# Changing a minibinder against a DUF4265 protein

The target, a DUF4265 domain-containing protein from Bacteroidota: MNLRKLFGLQSKDKKPYEHADVLHLWEDDYLMIELLPKENLEFVKNENKRIDEFGQEHFEVNGFTDITIIREKPFKTFDRQIPTSQVVQIFSETDLHRIEKVVMQGVGLLEGDKAPLGYGSNKFAVIIEDKSGVLENIWITGSTETDQERQNLKQGLQEIGKQFEFIGIDWFKSEYYDLNDEKKIEDYIKNSC

The starting binder, 63 residues long: MKYKNILAIIAFKDKKIQELYLSNPELVEKAFKKKFPNFVGKFSAKKRPDFQLLASVQLKEEE

This is the structural model for those sequences.
């Protein structure tokens, strides 16, 4: 599944399909809450500072200020060559459910092998992006609803931190969390998931 | 044909100007497309602190 392509093909005019037992995948959420190799820590700190300060002194005459982007990560997850199956095994050993069905605006219902690889519920998911058997991205969408969901997500995130030394990122709030620190994982889930 | 995701930060001078553009989303999209003409799909952005918006968008790139 190539989520970047699917989001690029979404129709702007179609009303979302609402279904209570189906996870909705929103283009707006894509990679906003994501896990990155810890080698990116200084990049994330500097980028958060840059974007938090952006626009303070750069205003156009008409009051519309500038546009910037979060720059490319210097240490890509794909370059770690982590087998996707190892991440799947971590989450399959939790009580989070394998995502079977999703709805995307402008695309419709995706089921089975066409649904993205992920674990969660109809309100939240950890999405695992694979490229030829190698982990490309892990990102989180939606919000946990129960203490049981939060505990299972914590279990998975602890293993990701322990096995792969990743950090959790929230670009919406300019926050980052060391996944080798149980308290930080709890904060990440409480504040961003 | 390839697609690249970017996270874009859009900043406004103050709250009034931010609200003007949020009430007229076509103006934000037009300004965004001027800077990123290879943008595809639907433009949607969420409010951030300090009169910013954060958008996750796809850019179409030639191979």
């Amino acid at each position: 599944m190539n989520l970047r392509k699917l989001f690029g093909l979404q129709s702007k005019d179609k009303k979302p399909y609402e279904h209570a037992d189906v996870l909705h995948l929103w283009e707006d959420d894509y990679l906003m809450i994501e896990l990155l190799p810890k080698e990116n820590l200084e990049f994330v700190k500097n980028e958060n500072k840059r974007i938090d300060e952006f626009g303070q002194e750069h205003f156009e005459v008409n009051g519309f200020t500038d546009i910037t982007i979060i720059r490319e990560k210097p240490f890509k997850t794909f370059d770690r060559q982590i087998p996707t199956s190892q991440v799947v095994q971590i989450f399959s050993e939790t009580d989070l459910h394998r995502i079977e069905k999703v709805v995307m605006q402008g695309v419709g219902l995706l089921e089975g092998d066409k649904a993205p690889l992920g674990y969660g519920s109809n309100k939240f998911a950890v999405i695992i992006e694979d490229k030829s058997g190698v982990l490309e991205n892990i990102w989180i969408t939606g919000s946990t609803e129960t203490d049981q969901e939060r505990q299972n997500l914590k279990q998975g995130l602890q293993e990701i931190g322990k096995q792969f030394e990743f950090i959790g990122i929230d670009w919406f709030k300019s926050e980052y969390y060391d996944l080798n620190d149980e308290k930080k994982i709890e904060d990440y889930i409480k504040n961003s998931c | 044909m390839k697609y690249k995701n970017i996270l874009a930060i859009i900043a406004f001078k103050d709250k009034k100007i931010q609200e003007l553009y949020l009430s007229n989303p076509e103006l934000v999209e037009k300004a965004f497309k001027k800077k990123f003409p290879n943008f595809v799909g639907k433009f949607s952005a969420k409010k951030r602190p300090d009169f910013q918006l954060l958008a996750s968008v796809q850019l179409k790139e030639e191979e």

The binder's first strand pairs with the target's backbone between G63 and I70. Its other strands cover acidic target residues (D28, D29, D52) and nonpolar ones (M32, W171, F172). Below, residues belong to the binder unless assigned to the target.

All structures and binding effects are model predictions, so experiments might disagree. Each variant is compared with the baseline, the best design so far.

## K4→Y, L7→R and K42→R

Is this variant expected to raise affinity, lower it or leave it level?

Prediction: Affinity rises, and this becomes the baseline.

In the first strand, R7 keeps leucine's packing on target I70 and W171, adding a salt bridge to target E34 and a hydrogen bond to the target's L31 backbone. Y4 gives up a salt bridge to target E72, while R42 rests against target K12. This variant alone cannot apportion the credit.

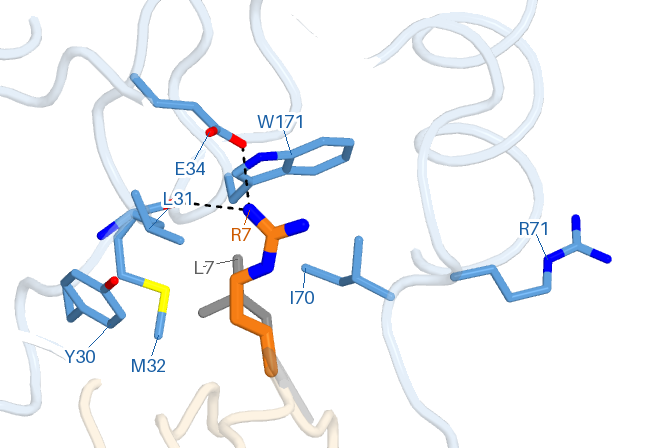
L7→R near target L31, E34 and I70, with the old side chain gray, the new orange and target residues blue. Throughout, dashed lines are the polar contacts of just the one model drawn; the description keeps to bonds found in a majority of the models.

## Y21→M and Q52→L

What happens to binding when the binder carries this pair?

Prediction: Binding probably deteriorates sharply.

Helix residue 21 loses its packing on target F64. In the third strand, L52 trades a hydrogen bond to the target's I51 backbone for contact with target F54 and G55. Either loss could matter.

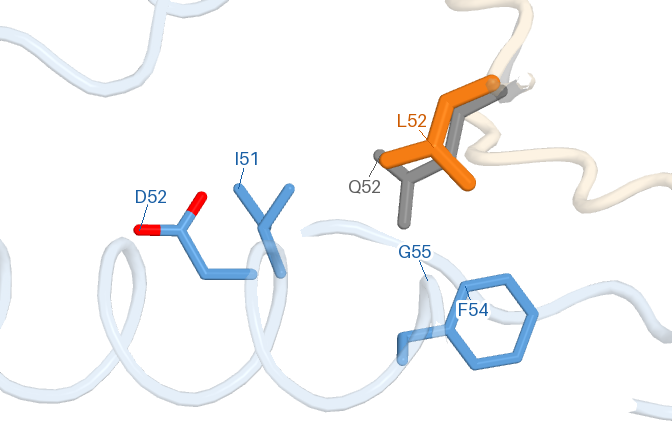
Q52→L beside target I51, F54 and G55.

## K46→R

Before it goes on the order sheet, does this change hurt binding?

Prediction: No, it helps, and R46 joins the baseline.

Both side chains reach from the second strand to lie against target D28 and F172 and form a salt bridge with target D29. Arginine's broader charged group may fit better, but the contacts do not explain the gain.

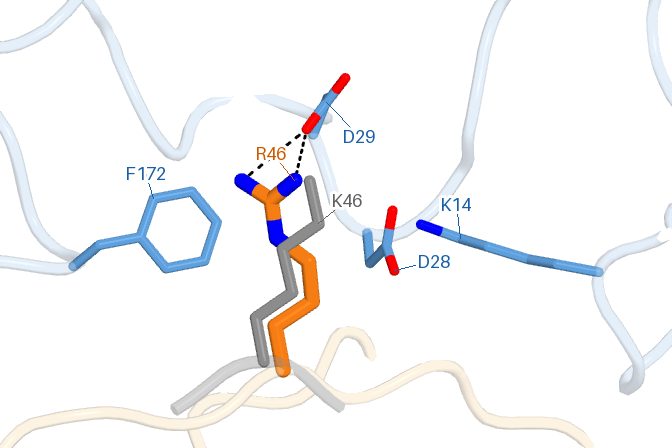
K46→R among target D28, D29 and F172.

## A8→V

Could this change strengthen binding?

Prediction: No, it likely reduces binding.

Either residue only grazes target I67, T68 and I69. Elsewhere, S44 stops packing against target D28, but the cause of the decline is unclear.

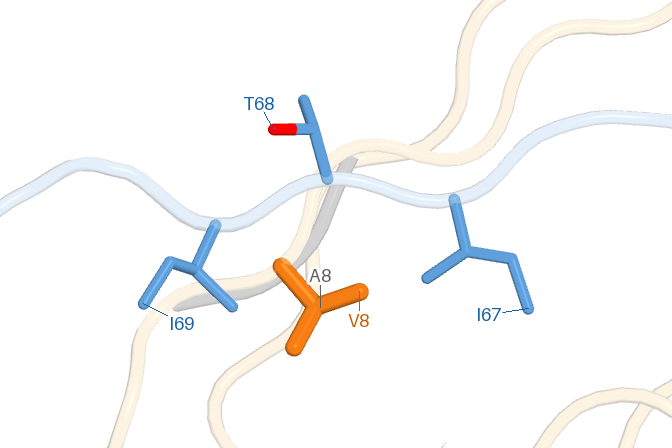
A8→V opposite target I67, T68 and I69.

## N5→R

Does this variant class as affinity-enhancing, affinity-reducing or neutral?

Prediction: Strongly affinity-reducing.

In the first strand, N5 hydrogen-bonds to target E27. Arginine makes a salt bridge instead and touches target Y30, but R48 and S56 lose packing on target I51 and E27, respectively. The longer side chain may unsettle the surrounding fit.

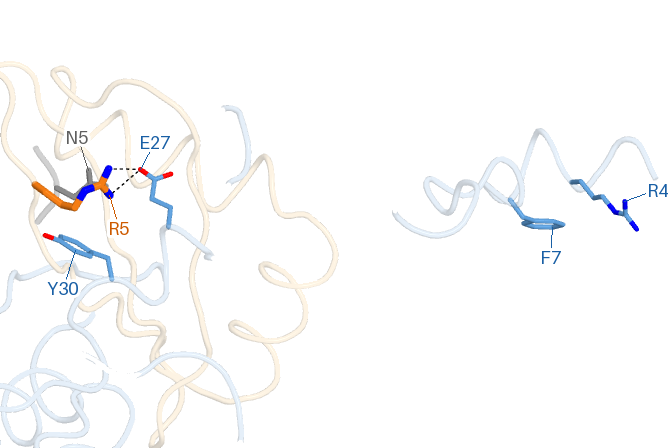
N5→R near target E27 and Y30.

## N5→E and F36→Y

How does binding respond to these changes?

Prediction: It probably weakens greatly.

In the baseline, N5 bonds to target E27, and loop residue F36 rests on target I67 and I69. The variant cannot be placed reliably, so repulsion between E5 and target E27 is only a possibility.

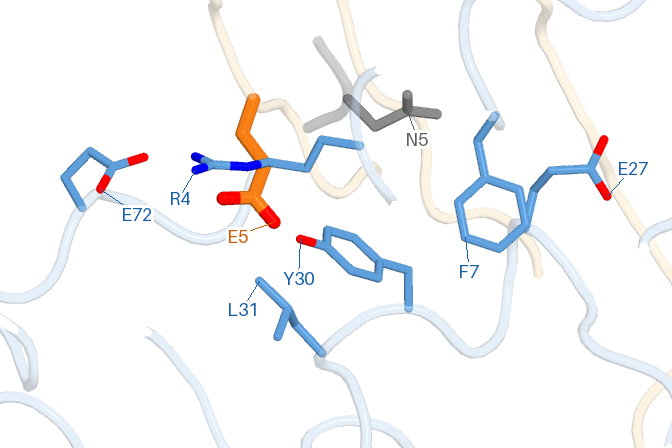
N5→E near target E27 and Y30.

## R7→L

Would restoring this leucine harm binding?

Prediction: Yes, binding suffers badly.

Leucine keeps the backbone pairing with target I70 and the nonpolar packing, but loses the bonds to target E34 and L31. This isolated reversal suggests that arginine's charged tip contributes substantially.

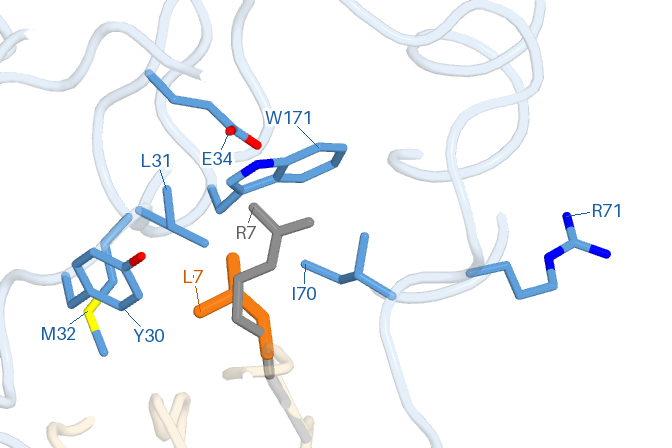
R7→L beside target L31, E34 and I70.

## E29→F and Q58→M

Might this pair boost binding?

Prediction: No, binding likely falls steeply.

Baseline E29, in the second helix, forms a salt bridge with target K12, and third-strand Q58 touches target G8. Phenylalanine cannot keep that bridge, though the variant's position is too uncertain to blame either change.

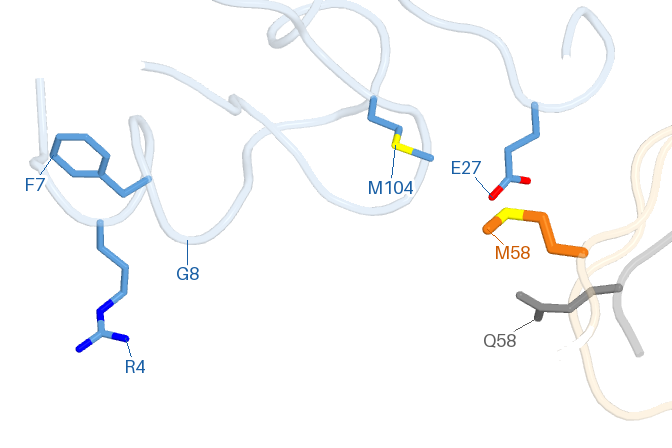
Q58→M near target F7 and G8.

## Y3→R, N5→F and A31→G

Is affinity higher, lower or level with these changes?

Prediction: Much lower.

Beforehand, Y3 brushes target R4, N5 bonds to target E27, and A31 meets target F64. No dependable complex emerges afterwards. Phenylalanine lacks asparagine's polar group, and glycine may loosen the second helix.

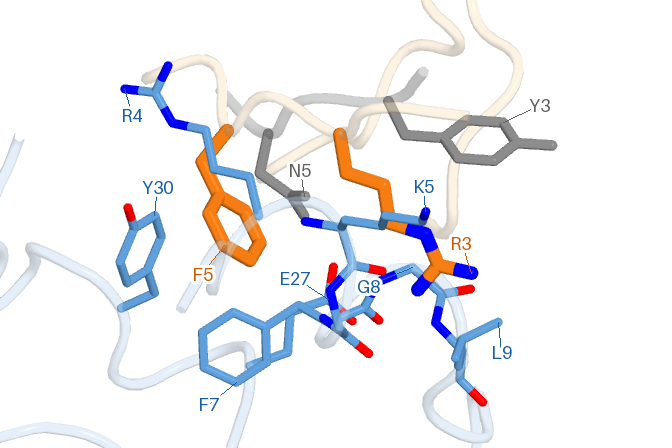
N5→F and Y3→R, overlaid on the baseline pose, near target R4 and E27.

## I9→K, A45→G and P49→A

What becomes of binding with this combination?

Prediction: It probably deteriorates severely.

I9 nestles against target I51 and T68, whereas A45 and P49 hardly reach the target. The new contacts are uncertain, but burying a charge at position 9 is a plausible cost.

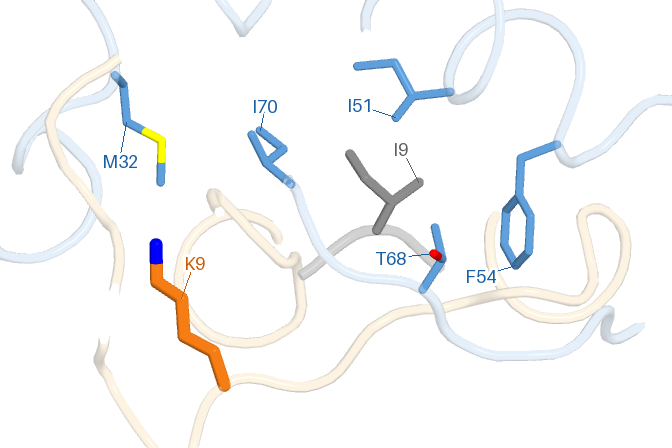
I9→K, overlaid on the baseline pose, near target I51 and T68.

## R7→W, K35→W and Q52→R

Before ordering this variant, should we expect binding to suffer?

Prediction: Yes, heavily.

The tryptophans remove the charges that pair R7 with target E34 and K35 with target D66, which may explain the drop. Q52's bond to the target's I51 backbone is also at risk, though no reliable arrangement shows its fate.

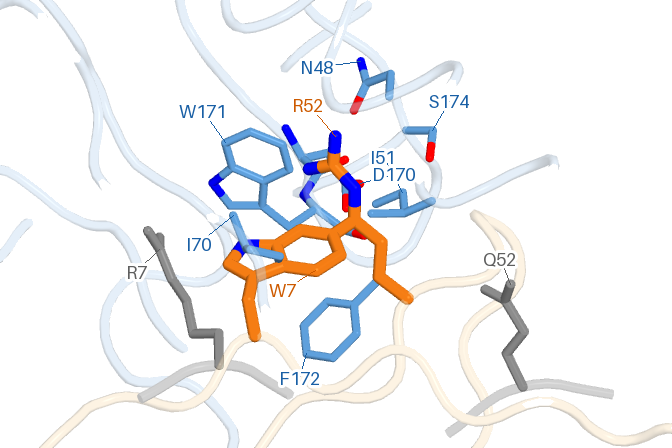
R7→W and Q52→R, overlaid on the baseline pose, near target I51, I70 and W171.

## I9→T and K13→H

Could these changes tighten binding?

Prediction: No, they likely weaken it greatly.

Baseline I9 contacts target I51 and T68, and loop residue K13 touches target G63. Threonine offers less nonpolar surface, but with the variant's placement unresolved, either change could be responsible.

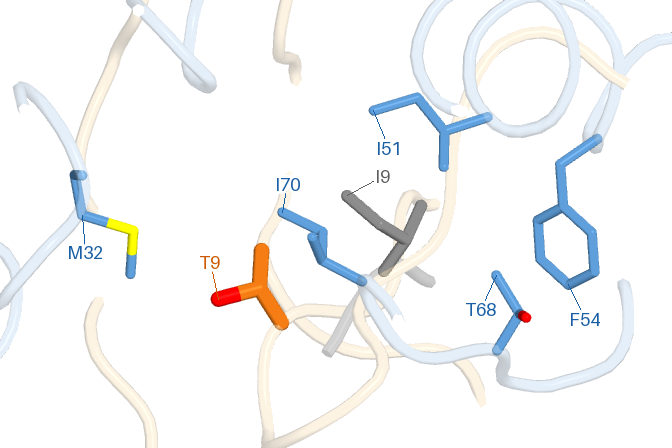
I9→T, overlaid on the baseline pose, near target I51 and T68.

## M1→Q and R42→V

Is this pair affinity-enhancing, affinity-reducing or neutral?

Prediction: Affinity-reducing, by a wide margin.

M1 has no lasting target contact, while R42 hydrogen-bonds to the target's Q10 backbone. Valine's side chain cannot do that, a possible cause, although the new complex is uncertain.

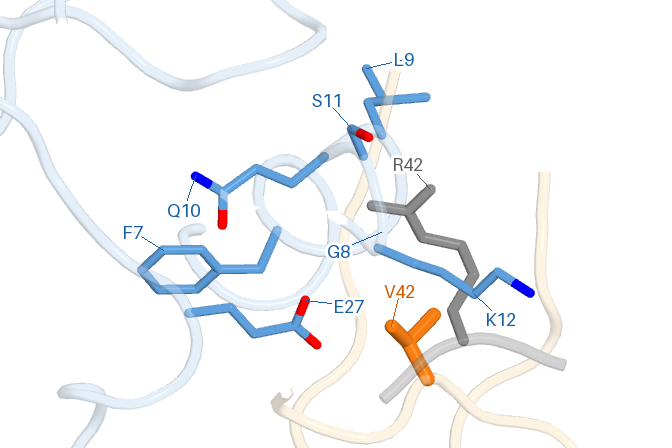
R42→V, overlaid on the baseline pose, near target Q10 and S11.

## R42→K, R46→K and Q58→I

What happens to binding with these three together?

Prediction: It probably stays level, and the baseline is kept.

Residue 42 moves from target Q10 and S11 to target E27 and Q105, and K46 retains the bridge to target D29. I58 adds packing on target R4 and F7, while N5 loses its bond to target E27. Gains and losses may cancel.

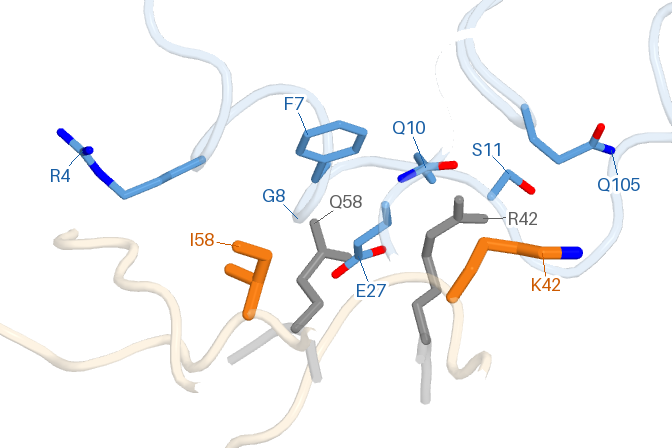
R42→K and Q58→I near target F7, E27 and Q105, with the baseline overlaid on the new pose.

## S44→R, A45→N and Q58→I

Does this combination come at a cost to binding?

Prediction: Yes, a large one.

In the baseline, S44 hydrogen-bonds to target D28, A45 skims that residue, and Q58 touches target G8. The variant has no trustworthy placement. Since I58 is tolerated in the previous combination, suspicion falls on the two second-strand changes.

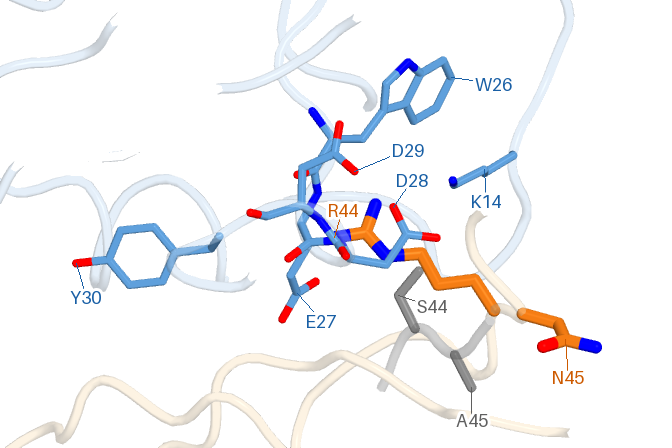
S44→R and A45→N, overlaid on the baseline pose, near target E27 and D28.

## P49→K and D50→N

Could this pair boost affinity?

Prediction: Yes, it likely does, and both changes are kept.

The old residues scarcely reach the target. K49 now forms a salt bridge with target D52 and bonds to the target's K173 backbone, while loop residue N50 bonds to the target's D52 backbone. Adding a positive charge and removing a negative one plausibly suits this acidic spot, though neither change is tested alone.

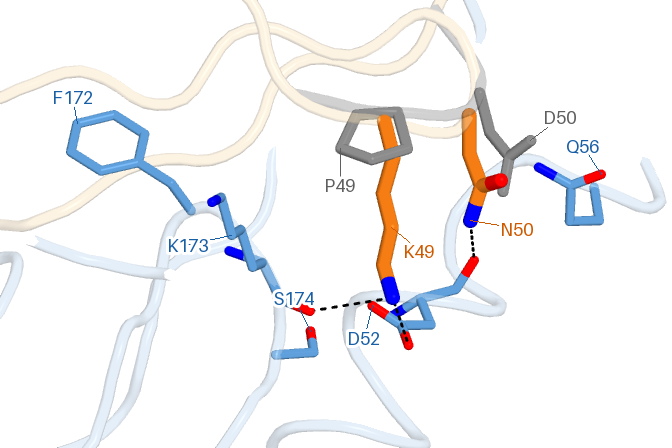
P49→K and D50→N near target D52 and K173.

## What this target wants

The best design carries K4→Y, L7→R, K42→R, K46→R, P49→K and D50→N, and is predicted to bind far better than the start.

Its sequence: MKYYNIRAIIAFKDKKIQELYLSNPELVEKAFKKKFPNFVGRFSARKRKNFQLLASVQLKEEE

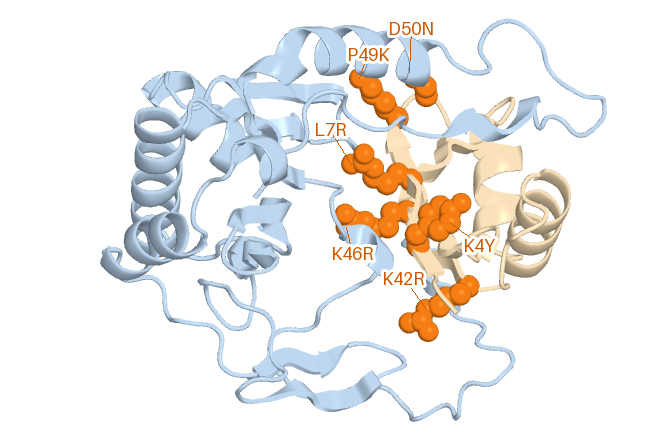
The final complex, with the target pale blue, the binder pale orange and changed side chains as orange spheres.

The predictions favor a first strand paired with the target's backbone, with asparagine at 5, arginine at 7, small alanine at 8 and nonpolar isoleucine at 9. F12, F32, F36 and L54 supply further hydrophobic packing.

They also favor positive side chains facing the target's acids: R7 at target E34, K35 at target D66, R42 at target E27, R46 at target D29, and R48 and K49 at target D52. Neutral polar S44, N50 and Q52 add hydrogen bonds.

Positive charge does not help everywhere, however. Single changes argue against arginine at 5, as well as leucine at 7 and valine at 8. Combined changes warn, less decisively, against polar residues at 9, bulk at 44 and hydrophobic replacements for side chains that make salt bridges or hydrogen bonds.